# Nanobody edits against a bacterial lipoyl-binding domain-containing protein

The target is a bacterial lipoyl-binding domain-containing protein, possibly a single domain of it.

Target sequence: MPGVIVEVRVEPGQEVAKGDILLILEAMKMQNEIRAADAGVVSAVHVAAHDTVGGGDKLVEFAPAAAAEE

Starting nanobody, numbered sequentially: QVQLQESGGGLVQAGGSLRLSCAASGNIADHNVRGWYRQAPGKERELVAGINDDGSTTYADSVKGRFTISRDNAKNTVYLQMNSLKPEDTAVYYCAVEVIIGPEVIEFEDYWGQGTQVTVSS

All structures and changes in binding described here come from computation, not measurement.

## 1. V33P+R34S

In the binder's CDR1, Val33 rests on target Ala27 and Met28, while Arg34 only grazes Met28. The pair is predicted to be advantageous and becomes the incumbent.

Pro33 keeps valine's contacts and adds target Asn32, and Ser34 still grazes Met28. Binder Asn32 and Asn52 gain hydrogen bonds to the target backbone, though Ile100 and Ile106 lose some packing. Proline may stiffen the loop, but neither edit can be credited alone.

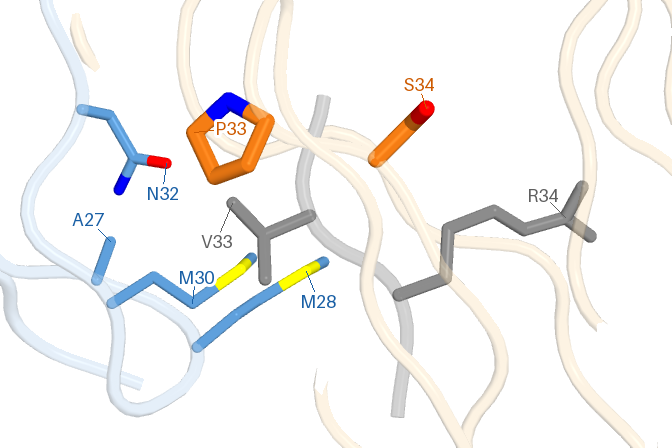
V33P+R34S beside target Ala27, Met28, Met30 and Asn32, with old side chains gray, new ones orange and target residues blue. Each close-up shows one of several predicted models, with close polar atoms joined by dashes; the text follows the consensus of the predictions, so the two can differ.

## 2. E98L

Binder Glu98, in CDR3, lies against target Ala27 and Met28. By the model, the mutant is more likely to bind, and it replaces the incumbent.

Leu98 only brushes target Met1, Leu25, Ala27, Met28 and Asn32, while binder Ile100 and Ile106 recover packing. The benefit probably comes from removing a charge from largely nonpolar surroundings.

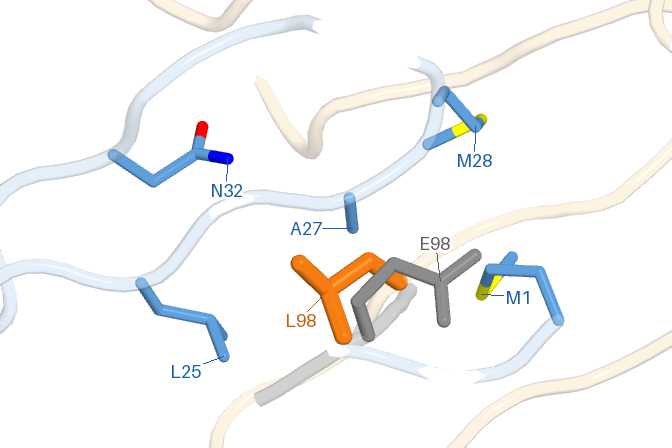
E98L with target Met1, Leu25, Ala27, Met28 and Asn32.

## 3. E104Q+E109M

In CDR3, Glu104 pairs backbone to backbone with target Phe62, and Glu109 hydrogen-bonds to the backbone of target Gly56. The edits are predicted to be tolerated, with no clear gain, so the incumbent stays.

Gln104 keeps the pairing and adds packing on target Phe62 and Pro64. Met109 gives up the hydrogen bond. These effects may cancel, or both may be minor.

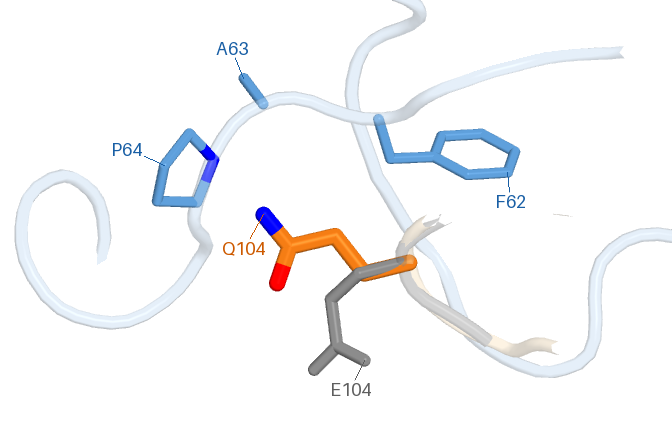
E104Q near target Phe62, Ala63 and Pro64.

## 4. I100W

Ile100 of CDR3 sits against target Ile34. Tryptophan here is predicted to be damaging.

Trp100 reaches target Leu25 and Asn32 as well, but binder Ile106, Glu107 and Phe108 each lose a contact. The large ring may nudge the rest of the loop out of place.

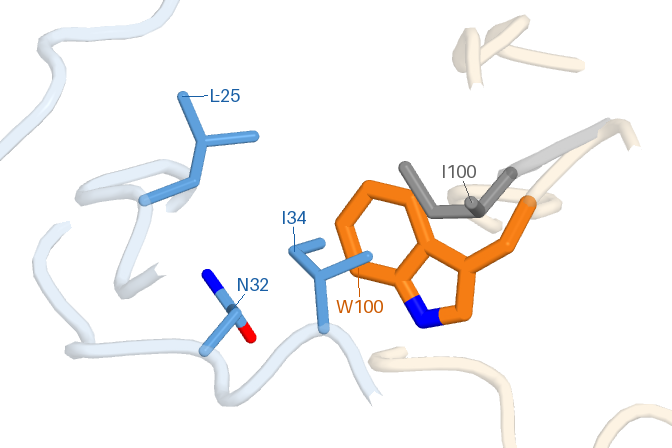
I100W among target Leu25, Asn32 and Ile34.

## 5. P33I+V105L

Binder Pro33 now lightly touches target Met28, Met30 and Asn32, and Val105, in CDR3, lies across target Lys58 and Glu61. This mutant is much less likely to bind, by the model.

Ile33 packs against Met28 and Asn32, and Leu105 keeps valine's partners. Binder Glu107 loses target Lys58, and Glu109 its hydrogen bond. Losing proline's rigidity or valine's shape could be responsible, but the pair does not separate them.

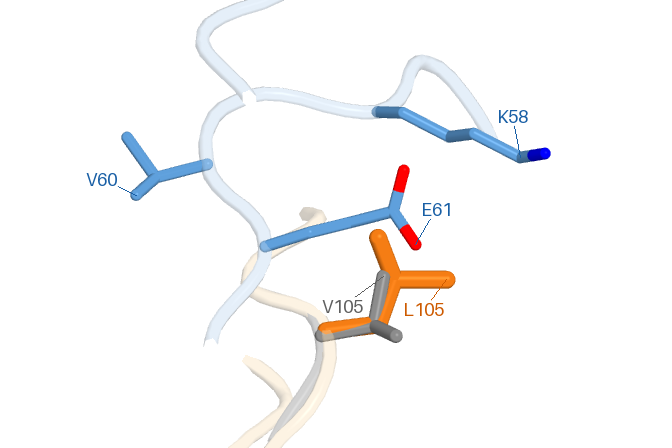
V105L beside target Lys58, Val60 and Glu61.

## 6. T58N+I101R

Thr58 in CDR2 leans on target Met30, while Ile101 in CDR3 has no lasting target contact. The model finds this mutant more likely to bind, making it the incumbent.

Asn58 keeps Met30 and adds a hydrogen bond to the backbone of target Met28. Arg101 stays clear of the target, and binder Glu109 loses its bond to Gly56. The new amide bond is a plausible cause, although Arg101 could contribute indirectly.

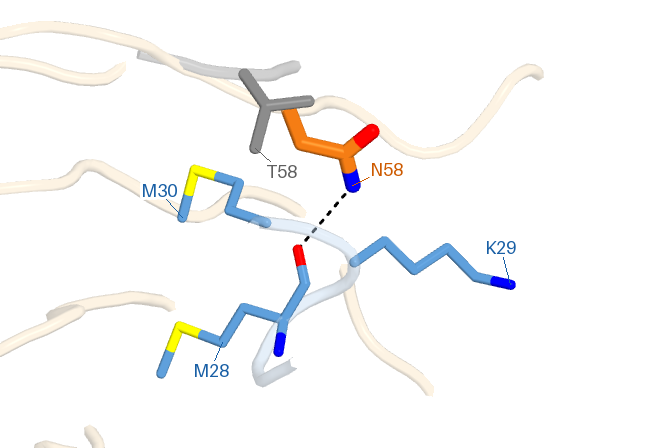
T58N with target Met28, Lys29 and Met30.

## 7. E104S+V105F

Binder Glu104 pairs with the backbone of target Phe62, and Val105 contacts target Lys58 and Glu61. Together, the edits are predicted to be severely damaging.

Ser104 and Phe105 retain those contacts, while binder Glu107 shifts from target Lys58 to Gly56. So small a change in contacts hardly explains the loss.

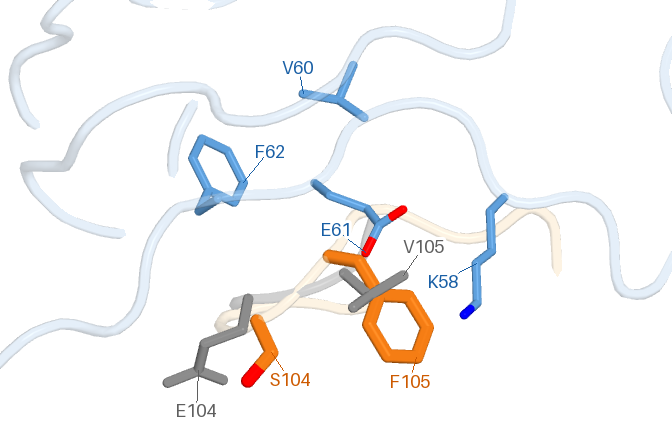
E104S+V105F along target Lys58, Val60, Glu61 and Phe62.

## 8. D54Y+E104S

Asp54 in CDR2 makes no regular contact with the target, and binder Glu104 bonds to target Phe62 through its backbone. By the model, the mutant is less likely to bind.

Tyr54 finds no stable partner and Ser104 keeps the pairing, but binder Asn58 loses its bond to target Met28. That may indicate a disturbed CDR2.

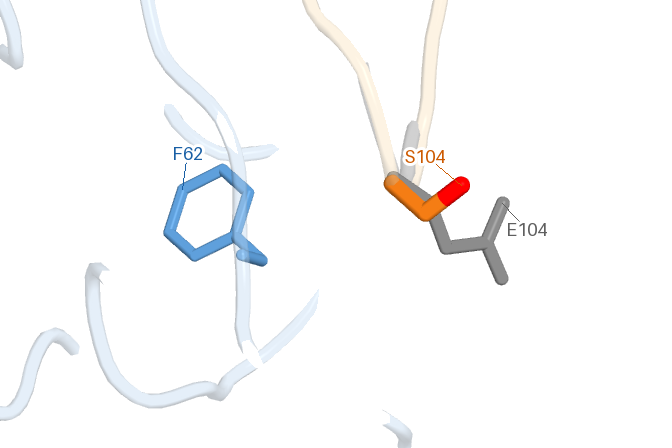
E104S next to target Phe62.

## 9. V105F

Binder Val105, resting on target Lys58 and Glu61, changes alone. The edit is predicted to be very damaging, enough to account for mutant 7 without E104S.

Phe105 touches the same residues, while binder Glu107 loses Lys58. Position 105 lies between residues that pair with the target backbone, as in a β-sheet. Compact, β-branched valine probably suits that arrangement better than a bulky ring.

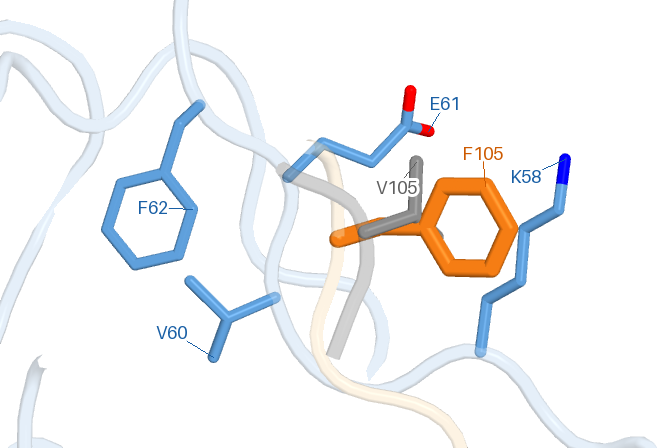
V105F against target Lys58, Val60, Glu61 and Phe62.

## 10. V105F+I106V

Binder Val105 meets target Lys58 and Glu61. Ile106 pairs with the backbone of target Leu59 and Val60, and packs against both and Phe62. The mutant is far less likely to bind, by the model.

Both new residues keep these partners, and the smaller Val106 does not rescue Phe105. Binder Glu107 retains Lys58 this time, so losing that contact is unlikely to explain phenylalanine's cost.

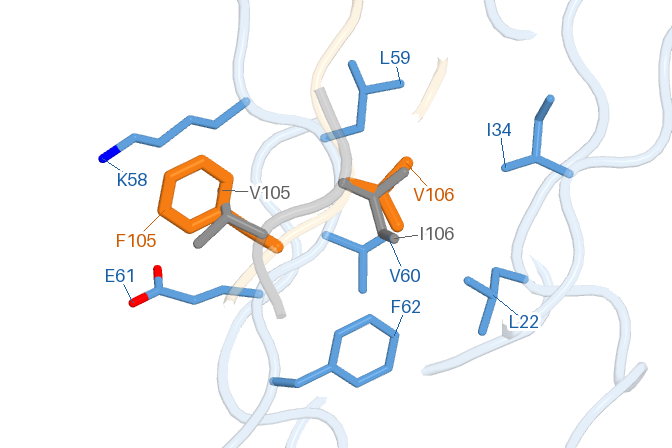
V105F+I106V with target Leu22, Ile34 and Lys58 through Phe62.

## 11. E107R

Glu107 in CDR3 lies against target Lys58. The charge reversal is predicted to be tolerated, scarcely changing the outlook, and the incumbent remains.

Arg107 still packs on Lys58, now placing like charges close together, and hydrogen-bonds to the backbone of target Gly56. That bond may offset the repulsion.

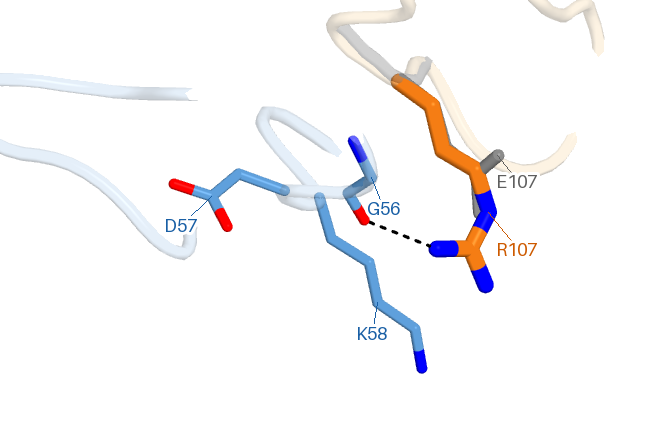
E107R near target Gly56, Asp57 and Lys58.

## 12. D54Y

Binder Asp54, which has no persistent target partner, is replaced on its own. The model rates the mutant less likely to bind, so this edit could account for mutant 8.

Tyr54 hydrogen-bonds to target Glu33, and the contacts do not explain the decline. Aspartate often stabilizes tight turns and may be supporting CDR2 itself.

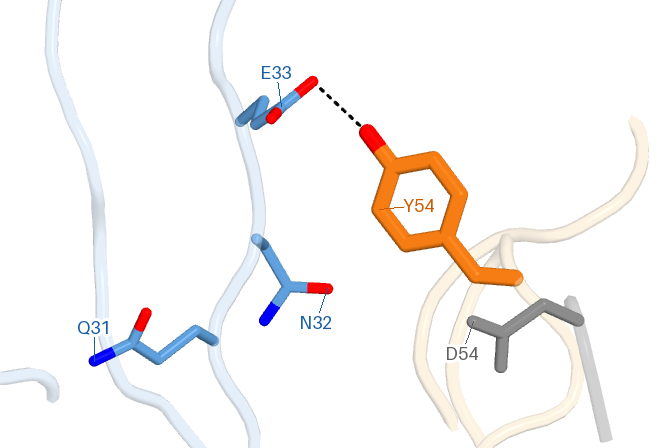
D54Y beside target Gln31, Asn32 and Glu33.

## 13. V105G

This edit removes the binder side chain that spans target Lys58 and Glu61. It is predicted to be damaging.

Gly105 merely skims target Val60 and Phe62. Glycine gives up the packing and probably loosens the strand, so less bulk is not enough here.

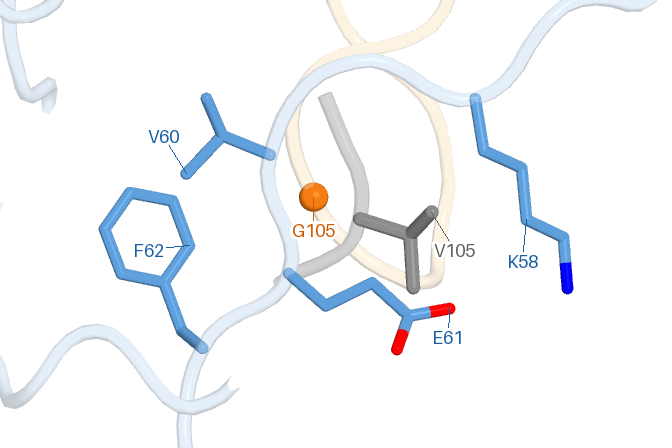
V105G with target Lys58, Val60, Glu61 and Phe62.

## 14. V105R

Arginine replaces binder Val105 between target Lys58 and Glu61. By the model, binding becomes less likely.

Arg105 packs on Glu61 without a salt bridge and loses Lys58, which may repel it. Like the other replacements tried here, it lacks valine's β-branch, a possible common reason for their poor showing.

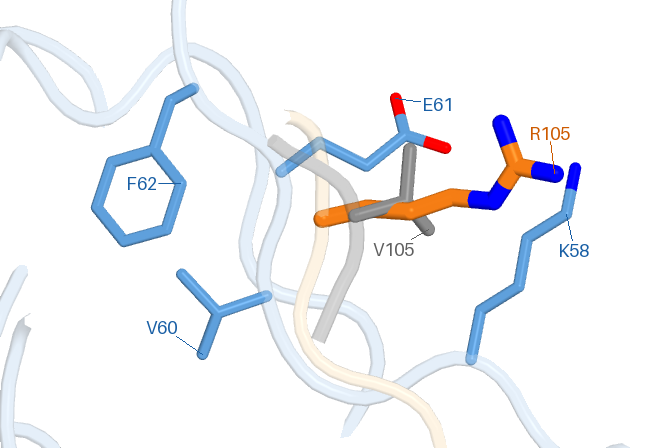
V105R facing target Lys58, Val60, Glu61 and Phe62.

## 15. S34A+I106T

Binder Ser34 grazes target Met28, while Ile106 combines backbone pairing with packing on target Leu59, Val60 and Phe62. The predicted effect is strongly damaging.

Ala34 makes only faint contact with target Met28 and Met30. Thr106 keeps the pairing and adds a hydrogen bond to the Val60 backbone, but loses the packing. A small polar residue on this greasy patch is the likelier culprit, though it is not tested alone.

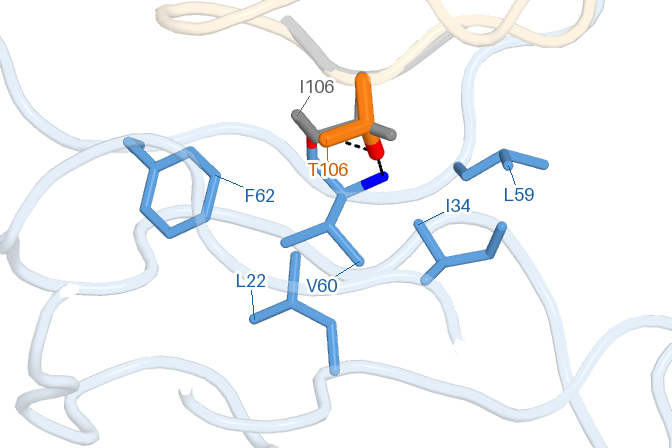
I106T among target Leu22, Ile34, Leu59, Val60 and Phe62.

## 16. I106V+D110L

In CDR3, Ile106 covers target Leu59, Val60 and Phe62, and Asp110 both touches target Met1 and hydrogen-bonds to its backbone. The model makes this mutant much less likely to bind.

Val106 stays paired but no longer packs on Leu59. Leu110 touches Met1 without the hydrogen bond, and binder Asn58 loses its bond to target Met28. Poorer filling and lost polar anchors may both contribute.

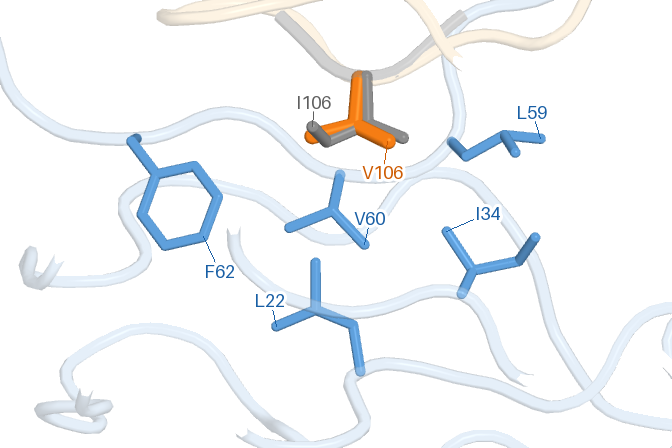
I106V with target Leu22, Ile34, Leu59, Val60 and Phe62.

## 17. I51D+A96G

Ile51 in CDR2 barely reaches target Met30, and Ala96, at the base of CDR3, brushes target Met1 and Met28. The combination is predicted to be highly damaging.

Asp51 leaves the target, and Gly96 only grazes Met28. Binder Tyr37, Leu47 and Asn52 lose packing on target Met1, Met28 and Met30, respectively. Both edited positions typically support the nanobody fold, so a buried charge or added flexibility may shift the binding face.

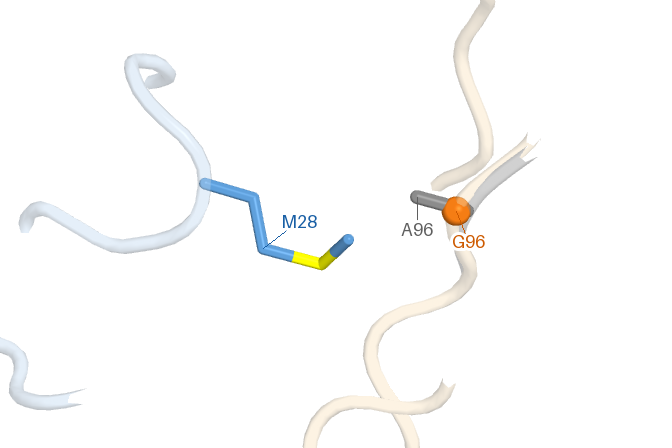
A96G near target Met28, with the old binder laid onto the new pose.

## What this target wants from a binder

The best design is mutant 6, carrying V33P+R34S+E98L+T58N+I101R. By the model, it is far more likely to bind than the starting nanobody, and its interface is predicted with confidence.

Final sequence: QVQLQESGGGLVQAGGSLRLSCAASGNIADHNPSGWYRQAPGKERELVAGINDDGSTNYADSVKGRFTISRDNAKNTVYLQMNSLKPEDTAVYYCAVLVIRGPEVIEFEDYWGQGTQVTVSS

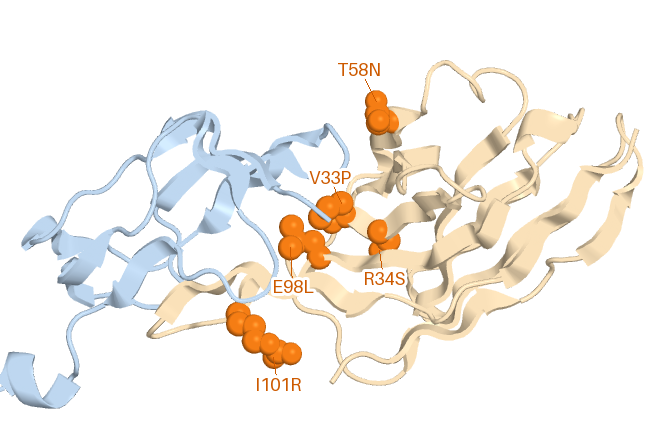
The final complex, with the target pale blue, the binder pale orange and side chains that differ from the start as orange spheres.

The predictions favor a CDR3 that pairs like a strand with the target backbone between Gly56 and Phe62. They prefer compact, β-branched valine at binder position 105 and appear to favor a full-sized hydrophobe at 106. Binder Phe108, never varied, covers target Gly3, Leu25, Val53 to Gly55 and Leu59. Positions 104, 107 and 109 seem more permissive.

Around target Met1, Met28 and Met30, the favored binder has nonpolar Leu98 alongside unchanged framework residues Tyr37, Leu47 and Trp112. Asn52, Asn58 and Asp110 supply hydrogen bonds. Pro33 with Ser34, and Asn58 with Arg101, are supported only as pairs.

The predictions argue against tryptophan at binder position 100, tyrosine at 54, and phenylalanine, glycine or arginine at 105. Less certainly, they discourage shrinking Ile106 or disturbing Ile51 and Ala96. Extra contacts alone do not reliably improve predicted binding.